The target is a HEPN domain protein from Bacillota.

Target sequence: MDLASAEHLLNMHPTPMEVICYHCQQSAEKYLKSYLVLRGKNPPKTHDLDELCKLCSETHDGFGKVADHCSDLTAYGVQTRYPMGLTLEERDTSQALNGARAIREFILALAAELAG

Starting nanobody: QVQLVETGGGLVQAGGSLRLSCAASGRPISEFYMAWFRQAPGTEREFVALILNLGSSIYADSVKGRFVISRDNDKNMAYLQMNSLKSEDTAIYYCGALKSGIALGPDLESKVLYWGQGTQVTVSS

Computed backbone of the complex, before any changes:
Amino acid sequence: MDLASAEHLLNMHPTPMEVICYHCQQSAEKYLKSYLVLRGKNPPKTHDLDELCKLCSETHDGFGKVADHCSDLTAYGVQTRYPMGLTLEERDTSQALNGARAIREFILALAAELAG
Amino acid sequence: QVQLVETGGGLVQAGGSLRLSCAASGRPISEFYMAWFRQAPGTEREFVALILNLGSSIYADSVKGRFVISRDNDKNMAYLQMNSLKSEDTAIYYCGALKSGIALGPDLESKVLYWGQGTQVTVSS
């Protein structure tokens, strides 16, 4: 599952905002874990992006820019699929997409630096 | 190690507004999601509102459109703006701090790490 799936789902009616936010969380998780592997670390089996971001920041001091995105995206993990009086709006979906994109772009830039 | 102190409660006529404040000390609120809960006499404490680190806000259906949660990390404060108050909003309101990165689920109350002592809001008709 990836960010392209989340972006495609935006065009559906009714818009599946919970599913979109879930895919954003999954995309960010995969990029953060991939960065840990690039740095020779064994990523923990967790969906907690705040934990993953803290581990990533041990090797690079730029992760502060995405730390709040990581925390907030964690809220949209597996459990966002059922109501508890909770209603997501388009603004929440856009913020989740922006966060997932920011994490992707940051990790890809770091990976390019390591390759070069 | 976090203390939360609510202020701004009081008596207000139906249709009126109040703004509650939650002052935190001990740790920065940037480490937490911030929430408001409330408890009316003879009922269980219920969720009111939650705000994430980047400002996404989540409300109980009963207050949506009338209440606005906000946070000011520089001042270590969270707020609840309550508009169009009804007698049903009469309750003790509690500020709560939850660890950032907690997945949302059906029992947010059990995930609250630190509670304030509460402030009374009374809406007269």

The structures and the verdicts on binding are both computed predictions, and no experiment stands behind either.

The first mutant carried two substitutions in the second binding loop, CDR2: L52P and Y59W. By the score it was inferior to the starting design, which therefore stayed in place. Before the change, the binder's L52 lay against the target's D72, while the binder's Y59 only brushed the target's G85. No reliable pose came back for the mutant, so its new contacts can't be described. A plausible reason is that proline stiffens the backbone and tryptophan adds bulk, either of which could upset the loop. The two effects can't be separated here.

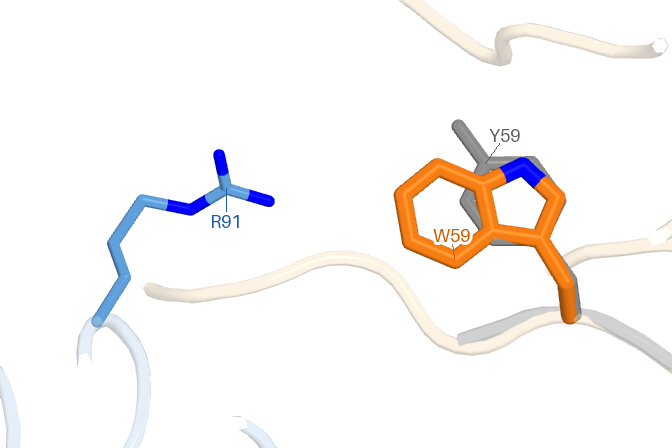
Close-up of Y59W laid onto the earlier design's pose, with the old side chain in gray, the new one in orange and the target's R91 in blue. Dashes in these pictures mark polar contacts in a single prediction; only those that persist from model to model count as bonds in the text.

Next came L52W, again in CDR2, together with A103V in the third loop, CDR3. This mutant was also inferior by the score, and the starting design was kept. L52 had the same job as before, resting on the target's D72, and the binder's A103 lightly touched the target's T74 and A75. Once more the model didn't settle on a pose it could trust. Both new side chains are larger than the old ones, tryptophan much more so, and crowding may be the trouble.

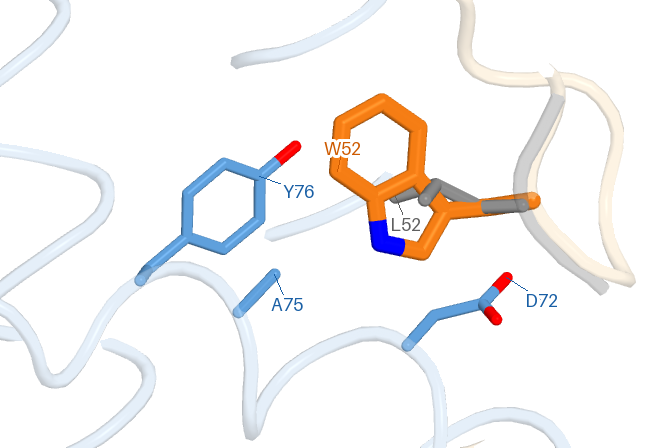
Close-up of L52W beside the target's D72, A75 and Y76.

The third mutant combined N53L in CDR2 with P106T in CDR3. Here the modelled interface improved by a large margin, and this became the best design so far. The old N53 side chain hydrogen-bonded to the target's D68, while its backbone bonded to the target's D72. Leucine gave up the side-chain bond, kept the backbone one, and packed against both D68 and D72. At 106, proline had rested on the target's Y82, whereas threonine only grazed P83. Elsewhere, the binder's Y33 and L104 gained packing on D72 and Y76, while S56 lost a hydrogen bond to D92 and L108 lost its contact with M84. Leucine's greasy surface may suit this spot better than a polar amide, but P106T came along with it, so the credit stays shared.

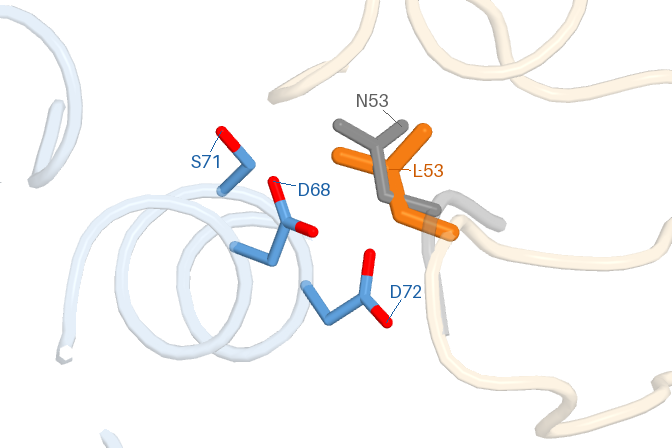
Close-up of N53L with the target's D68, S71 and D72.

From that design, the next mutant took S56R in CDR2 and G101S in CDR3. It was far inferior by the score, and the best design so far didn't change. The binder's S56 had sat lightly near the target's Y76, D92 and Q95, and G101 near D50, S71 and T74. No dependable pose emerged afterwards. On charge alone, an arginine close to the acidic D92 sounds attractive. Its size is one likely objection, since serine is small and had only light contacts there.

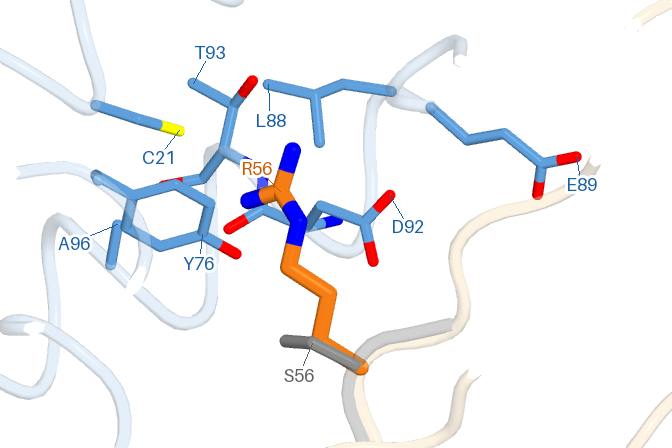
Close-up of S56R laid onto the earlier design's pose, near the target's C21, Y76, L88, E89, D92, T93 and A96.

Then Y33D in the first loop, CDR1, was paired with L54A in CDR2. The modelled interface deteriorated badly, and the mutant was dropped. Y33 had used its side chain to hydrogen-bond to the backbone of the target's S71 and had packed on D72. L54 had packed on D68, H69 and D72, with backbone hydrogen bonds to D72 and Q95. The mutant's own contacts couldn't be modelled with confidence. Aspartate puts a negative charge beside the target's acidic D72, and alanine offers much less surface than leucine, so both substitutions could plausibly hurt.

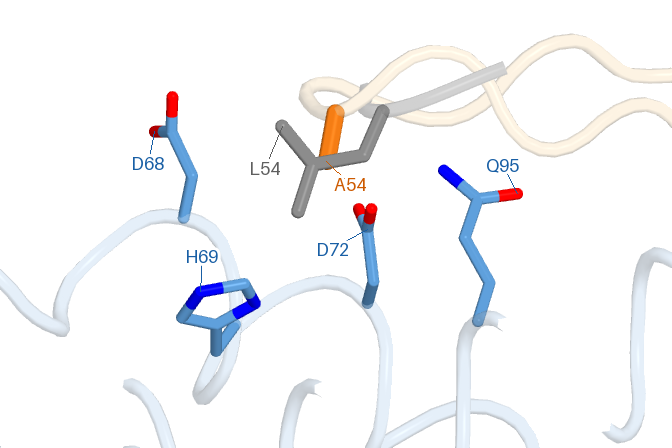
Close-up of L54A with the target's D68, H69, D72 and Q95.

The same two positions changed again in the next mutant, this time to Y33W and L54N. It was inferior by the score, though not drastically, and the best design so far held its place. This time there was a pose to read. W33 hydrogen-bonded to the target's D72 and packed on D72 and A75. N54 kept the backbone bonds to D72 and Q95, and added a side-chain bond to D72, but it no longer packed on D68 or H69. The binder's S100 and G101 even gained hydrogen bonds to S71. More hydrogen bonds, then, didn't mean a better prediction. The loss of leucine's greasy contact at 54 may be part of the answer.

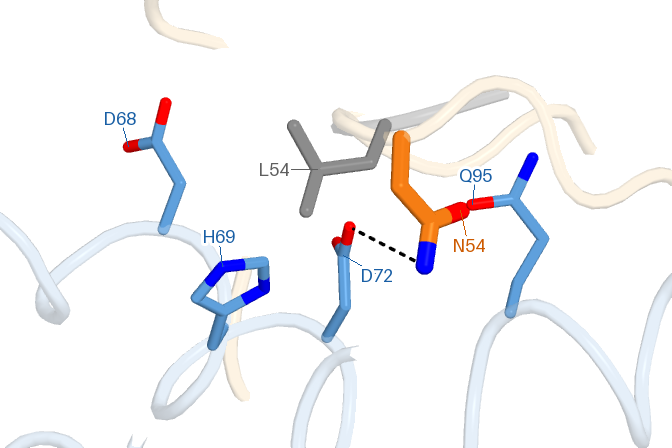
Close-up of L54N with the target's D68, H69, D72 and Q95.

Two gentle-looking substitutions followed: L52I in CDR2 and I102V in CDR3. The outcome was far inferior by the score, and the mutant went no further. L52 had been packing on the target's D72, and I102 had just touched A75. No trustworthy pose was available for the mutant. Isoleucine is as large and as greasy as leucine but branches differently, and valine is only slightly smaller than isoleucine. The known contacts don't explain so large a drop.

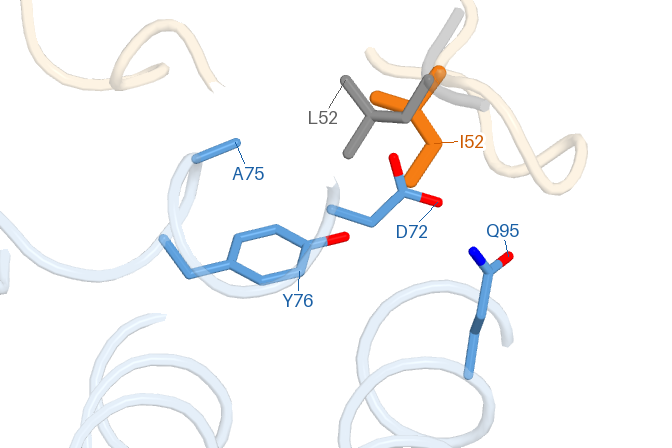
Close-up of L52I with the target's D72, A75, Y76 and Q95.

The next mutant removed two hydroxyl groups, through Y33F in CDR1 and Y59F in CDR2. It was superior by the score, and became the best design so far. Y33 lost its side-chain hydrogen bond to the backbone of the target's S71, yet F33 still packed on S71 and D72. At 59, the backbone hydrogen bonds with the target's T87 carried on as before. Around them, the binder's L52 picked up packing on A75, and L104 picked up packing on L86. One reading is that the less polar phenylalanine suits these packed positions, although the pair doesn't tell us which substitution mattered more.

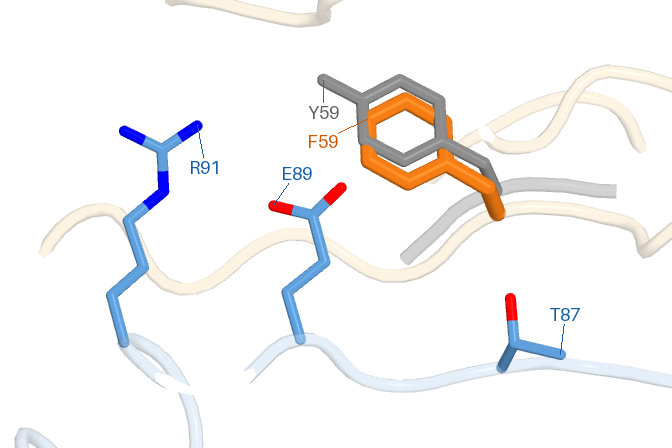
Close-up of Y59F with the target's T87, E89 and R91.

What if the hydroxyl at 33 comes back? The next mutant had F33Y, together with S57T in CDR2, and by the score it was inferior, so F33 stayed. Y33 recovered its hydrogen bond to the backbone of the target's S71. T57 gained one to R91 and kept the backbone bond to D92 that S57 had made. Against that, the binder's L52 no longer packed on A75, nor L104 on L86. Those lost greasy contacts may have outweighed the new polar ones, but S57T clouds any verdict on F33Y alone.

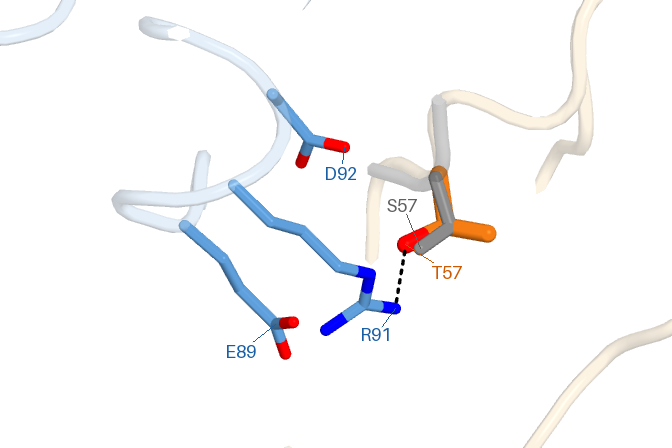
Close-up of S57T with the target's E89, R91 and D92.

After that came S56L and I58Y, both in CDR2. The modelled interface deteriorated severely, and the best design so far remained. S56 had been packing on the target's D92, and I58 on L86. The new pose was too uncertain to interpret. Leucine is larger than serine and has nothing polar to offer the acidic D92, while tyrosine brings a ring and a hydroxyl to a spot where a greasy chain had met a greasy partner. A poor match at either position is plausible.

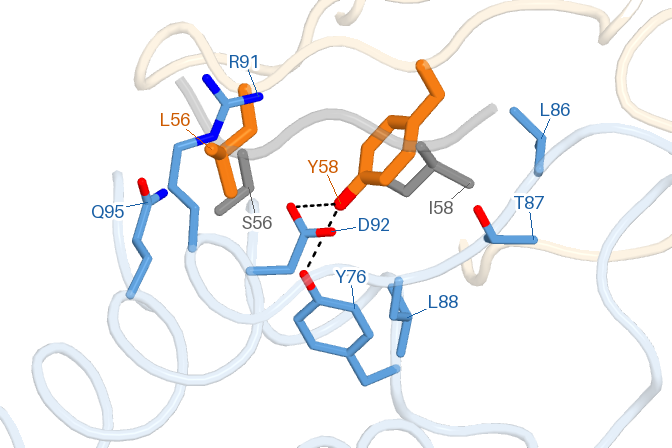
Close-up of S56L and I58Y with the target's Y76, L86, T87, L88, R91, D92 and Q95.

Position 52 returned with a charge in the following mutant, L52R, alongside S100K in CDR3. It was far inferior by the score, and wasn't carried forward. Locally, the contacts look rich. R52 formed a salt bridge with the target's D92, hydrogen-bonded to Y76 and to the backbone of D72, and packed on D72 and Y76. K100 packed on S71. But the binder's L53 lost its packing on D72, and the backbone hydrogen bonds from S57 to D92 and between F59 and T87 disappeared. The long, charged arginine may have gained its contacts at its neighbours' expense.

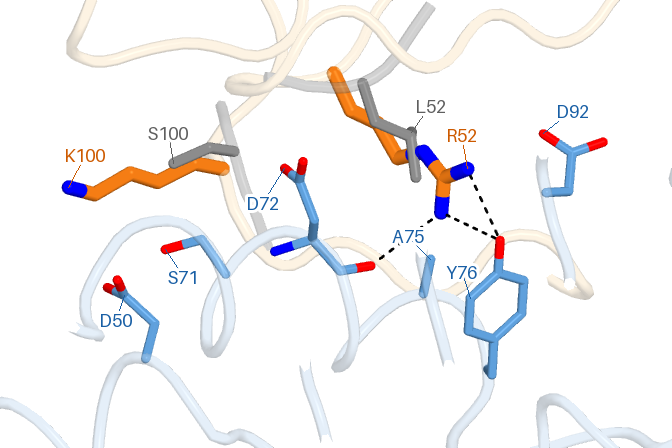
Close-up of L52R and S100K with the target's D50, S71, D72, A75, Y76 and D92.

The next mutant joined L54Y in CDR2 to L104A in CDR3. By the score it was far inferior, leaving the best design so far untouched. L54 had packed on the target's D68, H69 and D72, with a backbone bond to D72. L104 had packed on A75, Y76, Y82 and L86, and its backbone had bonded with that of A75. Nothing firm can be said about the contacts afterwards, because the pose wasn't reliable. Alanine is too small to cover what leucine covered at 104, which is a likely cost, and the bulkier tyrosine at 54 may have added another.

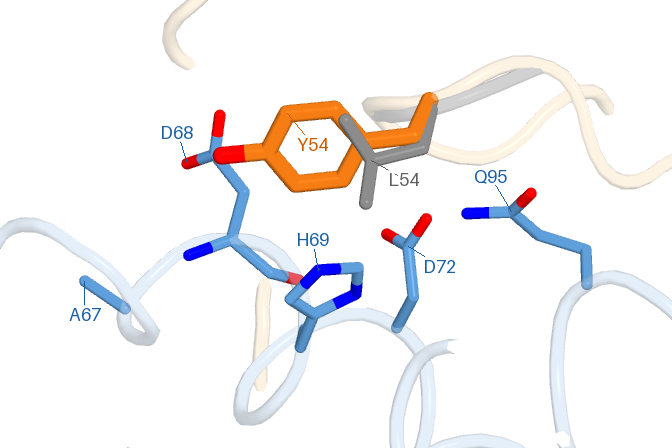
Close-up of L54Y laid onto the earlier design's pose, with the target's A67, D68, H69, D72 and Q95.

I58L in CDR2 and T106K in CDR3 made up the mutant after that. It came out level with the best design so far, which was kept. L58 still packed on the target's L86 and now reached L88 as well. K106, like T106 before it, merely skimmed M84. Meanwhile the binder's L104 lost its packing on Y76 and L86. Isoleucine and leucine are alike in size and greasiness, which fits so small an overall effect.

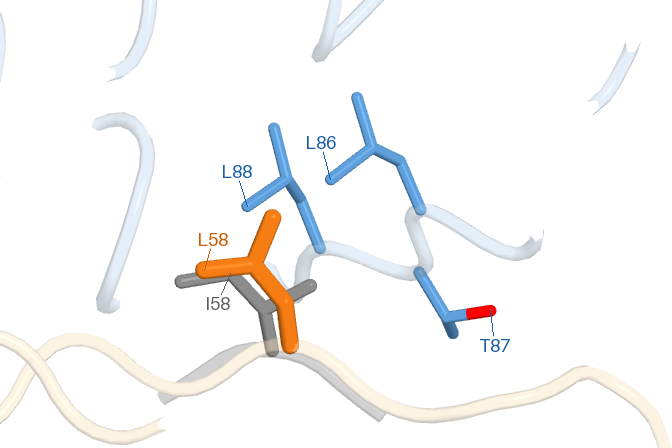
Close-up of I58L with the target's L86, T87 and L88.

Then an acid went into CDR2 as L53E, accompanied by I58M in the same loop. This mutant was far inferior by the score, and was set aside. L53 had packed on the target's D68, S71 and D72. E53 kept the backbone hydrogen bond to D72, but its negative charge now sat close to two negative residues, D68 and D72. M58 packed on L86 and L88, and S56 regained its bond to D92, while the backbone bonds from S57 to D92, F59 with T87 and D61 with G85 were lost. Repulsion between like charges is the natural suspect, though I58M may have contributed.

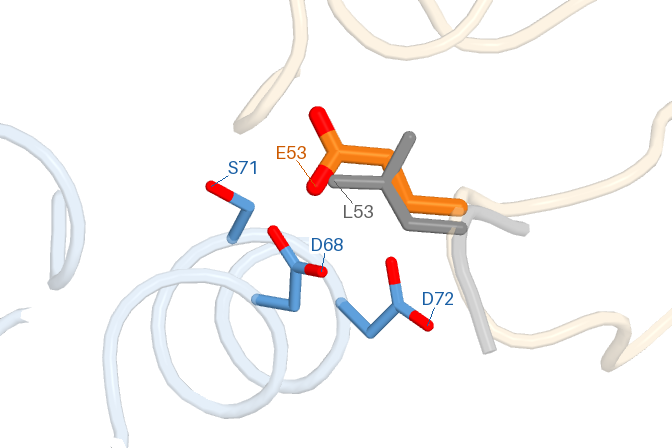
Close-up of L53E with the target's D68, S71 and D72.

Two aromatic residues were tried together next: L52F in CDR2 and T106W in CDR3. The modelled interface deteriorated sharply, so neither was kept. On paper, contacts were gained. F52 packed on the target's D72 and A75 as leucine had, and added Y76. W106 packed on Y82 and P83, and S56 gained a hydrogen bond to Q95. Only L104's packing on Y76 was lost. The contacts don't account for the result, though the extra bulk at both positions may have strained the fit.

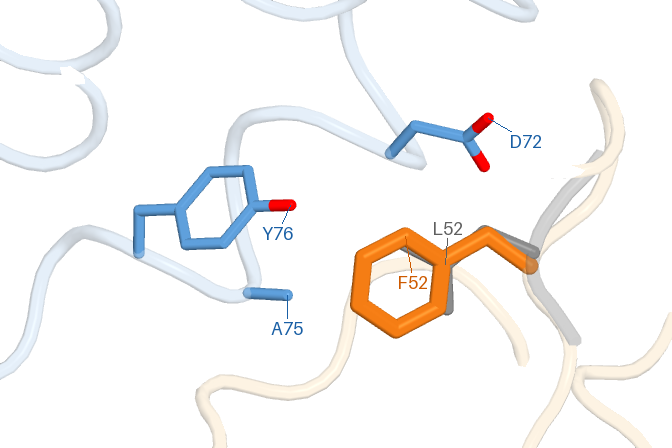
Close-up of L52F with the target's D72, A75 and Y76.

Another mutant brought in two arginines, S57R in CDR2 and K99R in CDR3. It was superior by the score, and replaced the best design so far. S57 had offered the target's D92 a backbone hydrogen bond. R57 kept that bond and added a salt bridge to E89, despite sitting near the like-charged R91. K99 had no steady contact with the target, and R99 only touched D48. The binder's F59 gained packing on E89, while L104 let go of Y82 and L86. The attraction between R57 and E89 is a reasonable explanation, with K99R as a possible minor partner.

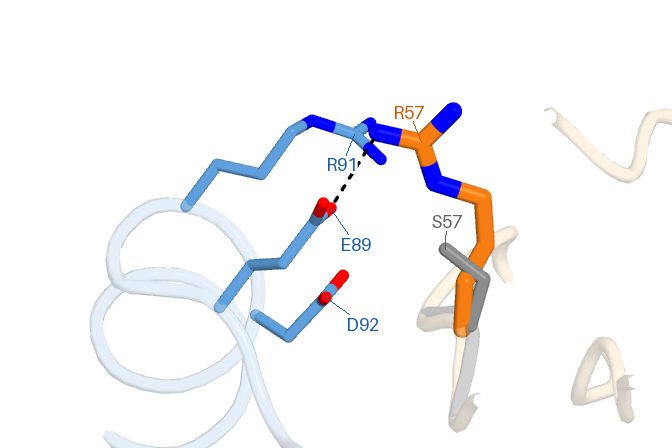
Close-up of S57R with the target's E89, R91 and D92.

The next mutant paired G55L in CDR2 with I102G in CDR3. It was far inferior by the score, and the best design so far stood. G55 had lightly touched the target's D72, R91 and D92; L55 still touched D72 and D92, but not R91. Position 102 grazed T74 and A75 both before and after. The binder's F33 gained packing on A75, and F59 lost its packing on E89. These modest shifts don't explain so large a fall. Glycine allows backbone shapes that leucine doesn't, so replacing one or creating another may have disturbed the loops themselves.

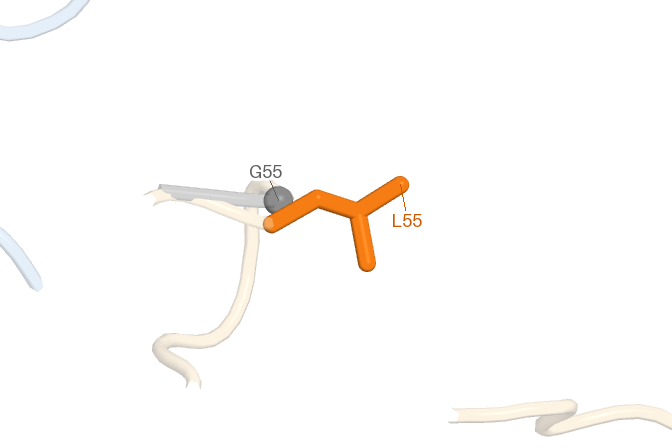
Close-up of G55L, where no target residue is close enough to be drawn.

That was the last mutant, so the best design overall is the one that brought in S57R and K99R, on top of N53L, P106T, Y33F and Y59F. By the score it is far superior to the starting nanobody, and the model has moderate confidence in its interface.

Final nanobody: QVQLVETGGGLVQAGGSLRLSCAASGRPISEFFMAWFRQAPGTEREFVALILLLGSRIFADSVKGRFVISRDNDKNMAYLQMNSLKSEDTAIYYCGALRSGIALGTDLESKVLYWGQGTQVTVSS

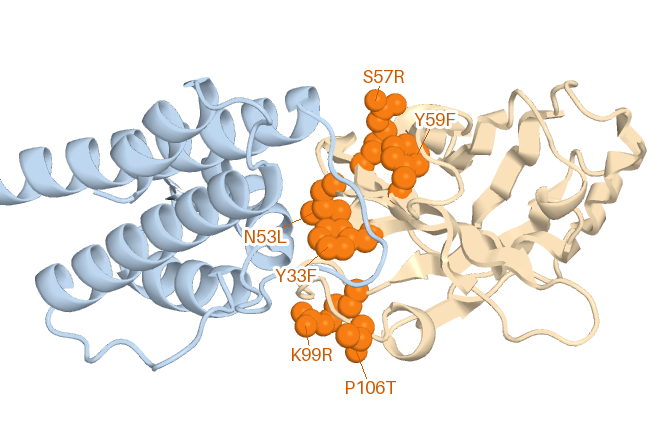
The whole final complex, with the target in pale blue, the binder in pale orange, and the side chains that differ from the start as orange spheres.

So what does this target want from a binder? The predictions favor a greasy CDR2 laid over a helical surface dotted with acids. Leucines at 52, 53 and 54 meet the target's D68, H69, S71 and D72. At 52, every replacement tried scored worse, whether proline, tryptophan, isoleucine, arginine or phenylalanine, though always with a second substitution alongside. At 54, alanine, asparagine and tyrosine fared no better, with the same caveat. At 53, leucine came in with a large predicted gain and glutamate with a large loss, so the advice is to keep acids away from D68 and D72.

At 33, the predictions favor phenylalanine over aspartate, tryptophan and probably tyrosine. At 58, a branched greasy chain facing L86 is favored; isoleucine and leucine looked interchangeable, whereas the mutant with tyrosine fell far behind. Phenylalanine also serves at 59, where the backbone pairs with T87. In CDR3, L104 packs on A75 and Y76, and is best left large and greasy.

Positive charge needs the right address. Arginine at 57, facing E89, came with a predicted gain, but arginine at 52 or 56 came with large losses, even with D92 nearby. The predictions also favor keeping 56 small and 55 as glycine. And counting contacts isn't enough: several mutants gained hydrogen bonds or packing and still scored worse. Since substitutions came in pairs, these lessons are leads to test one at a time, and whether any of these designs binds is still unknown.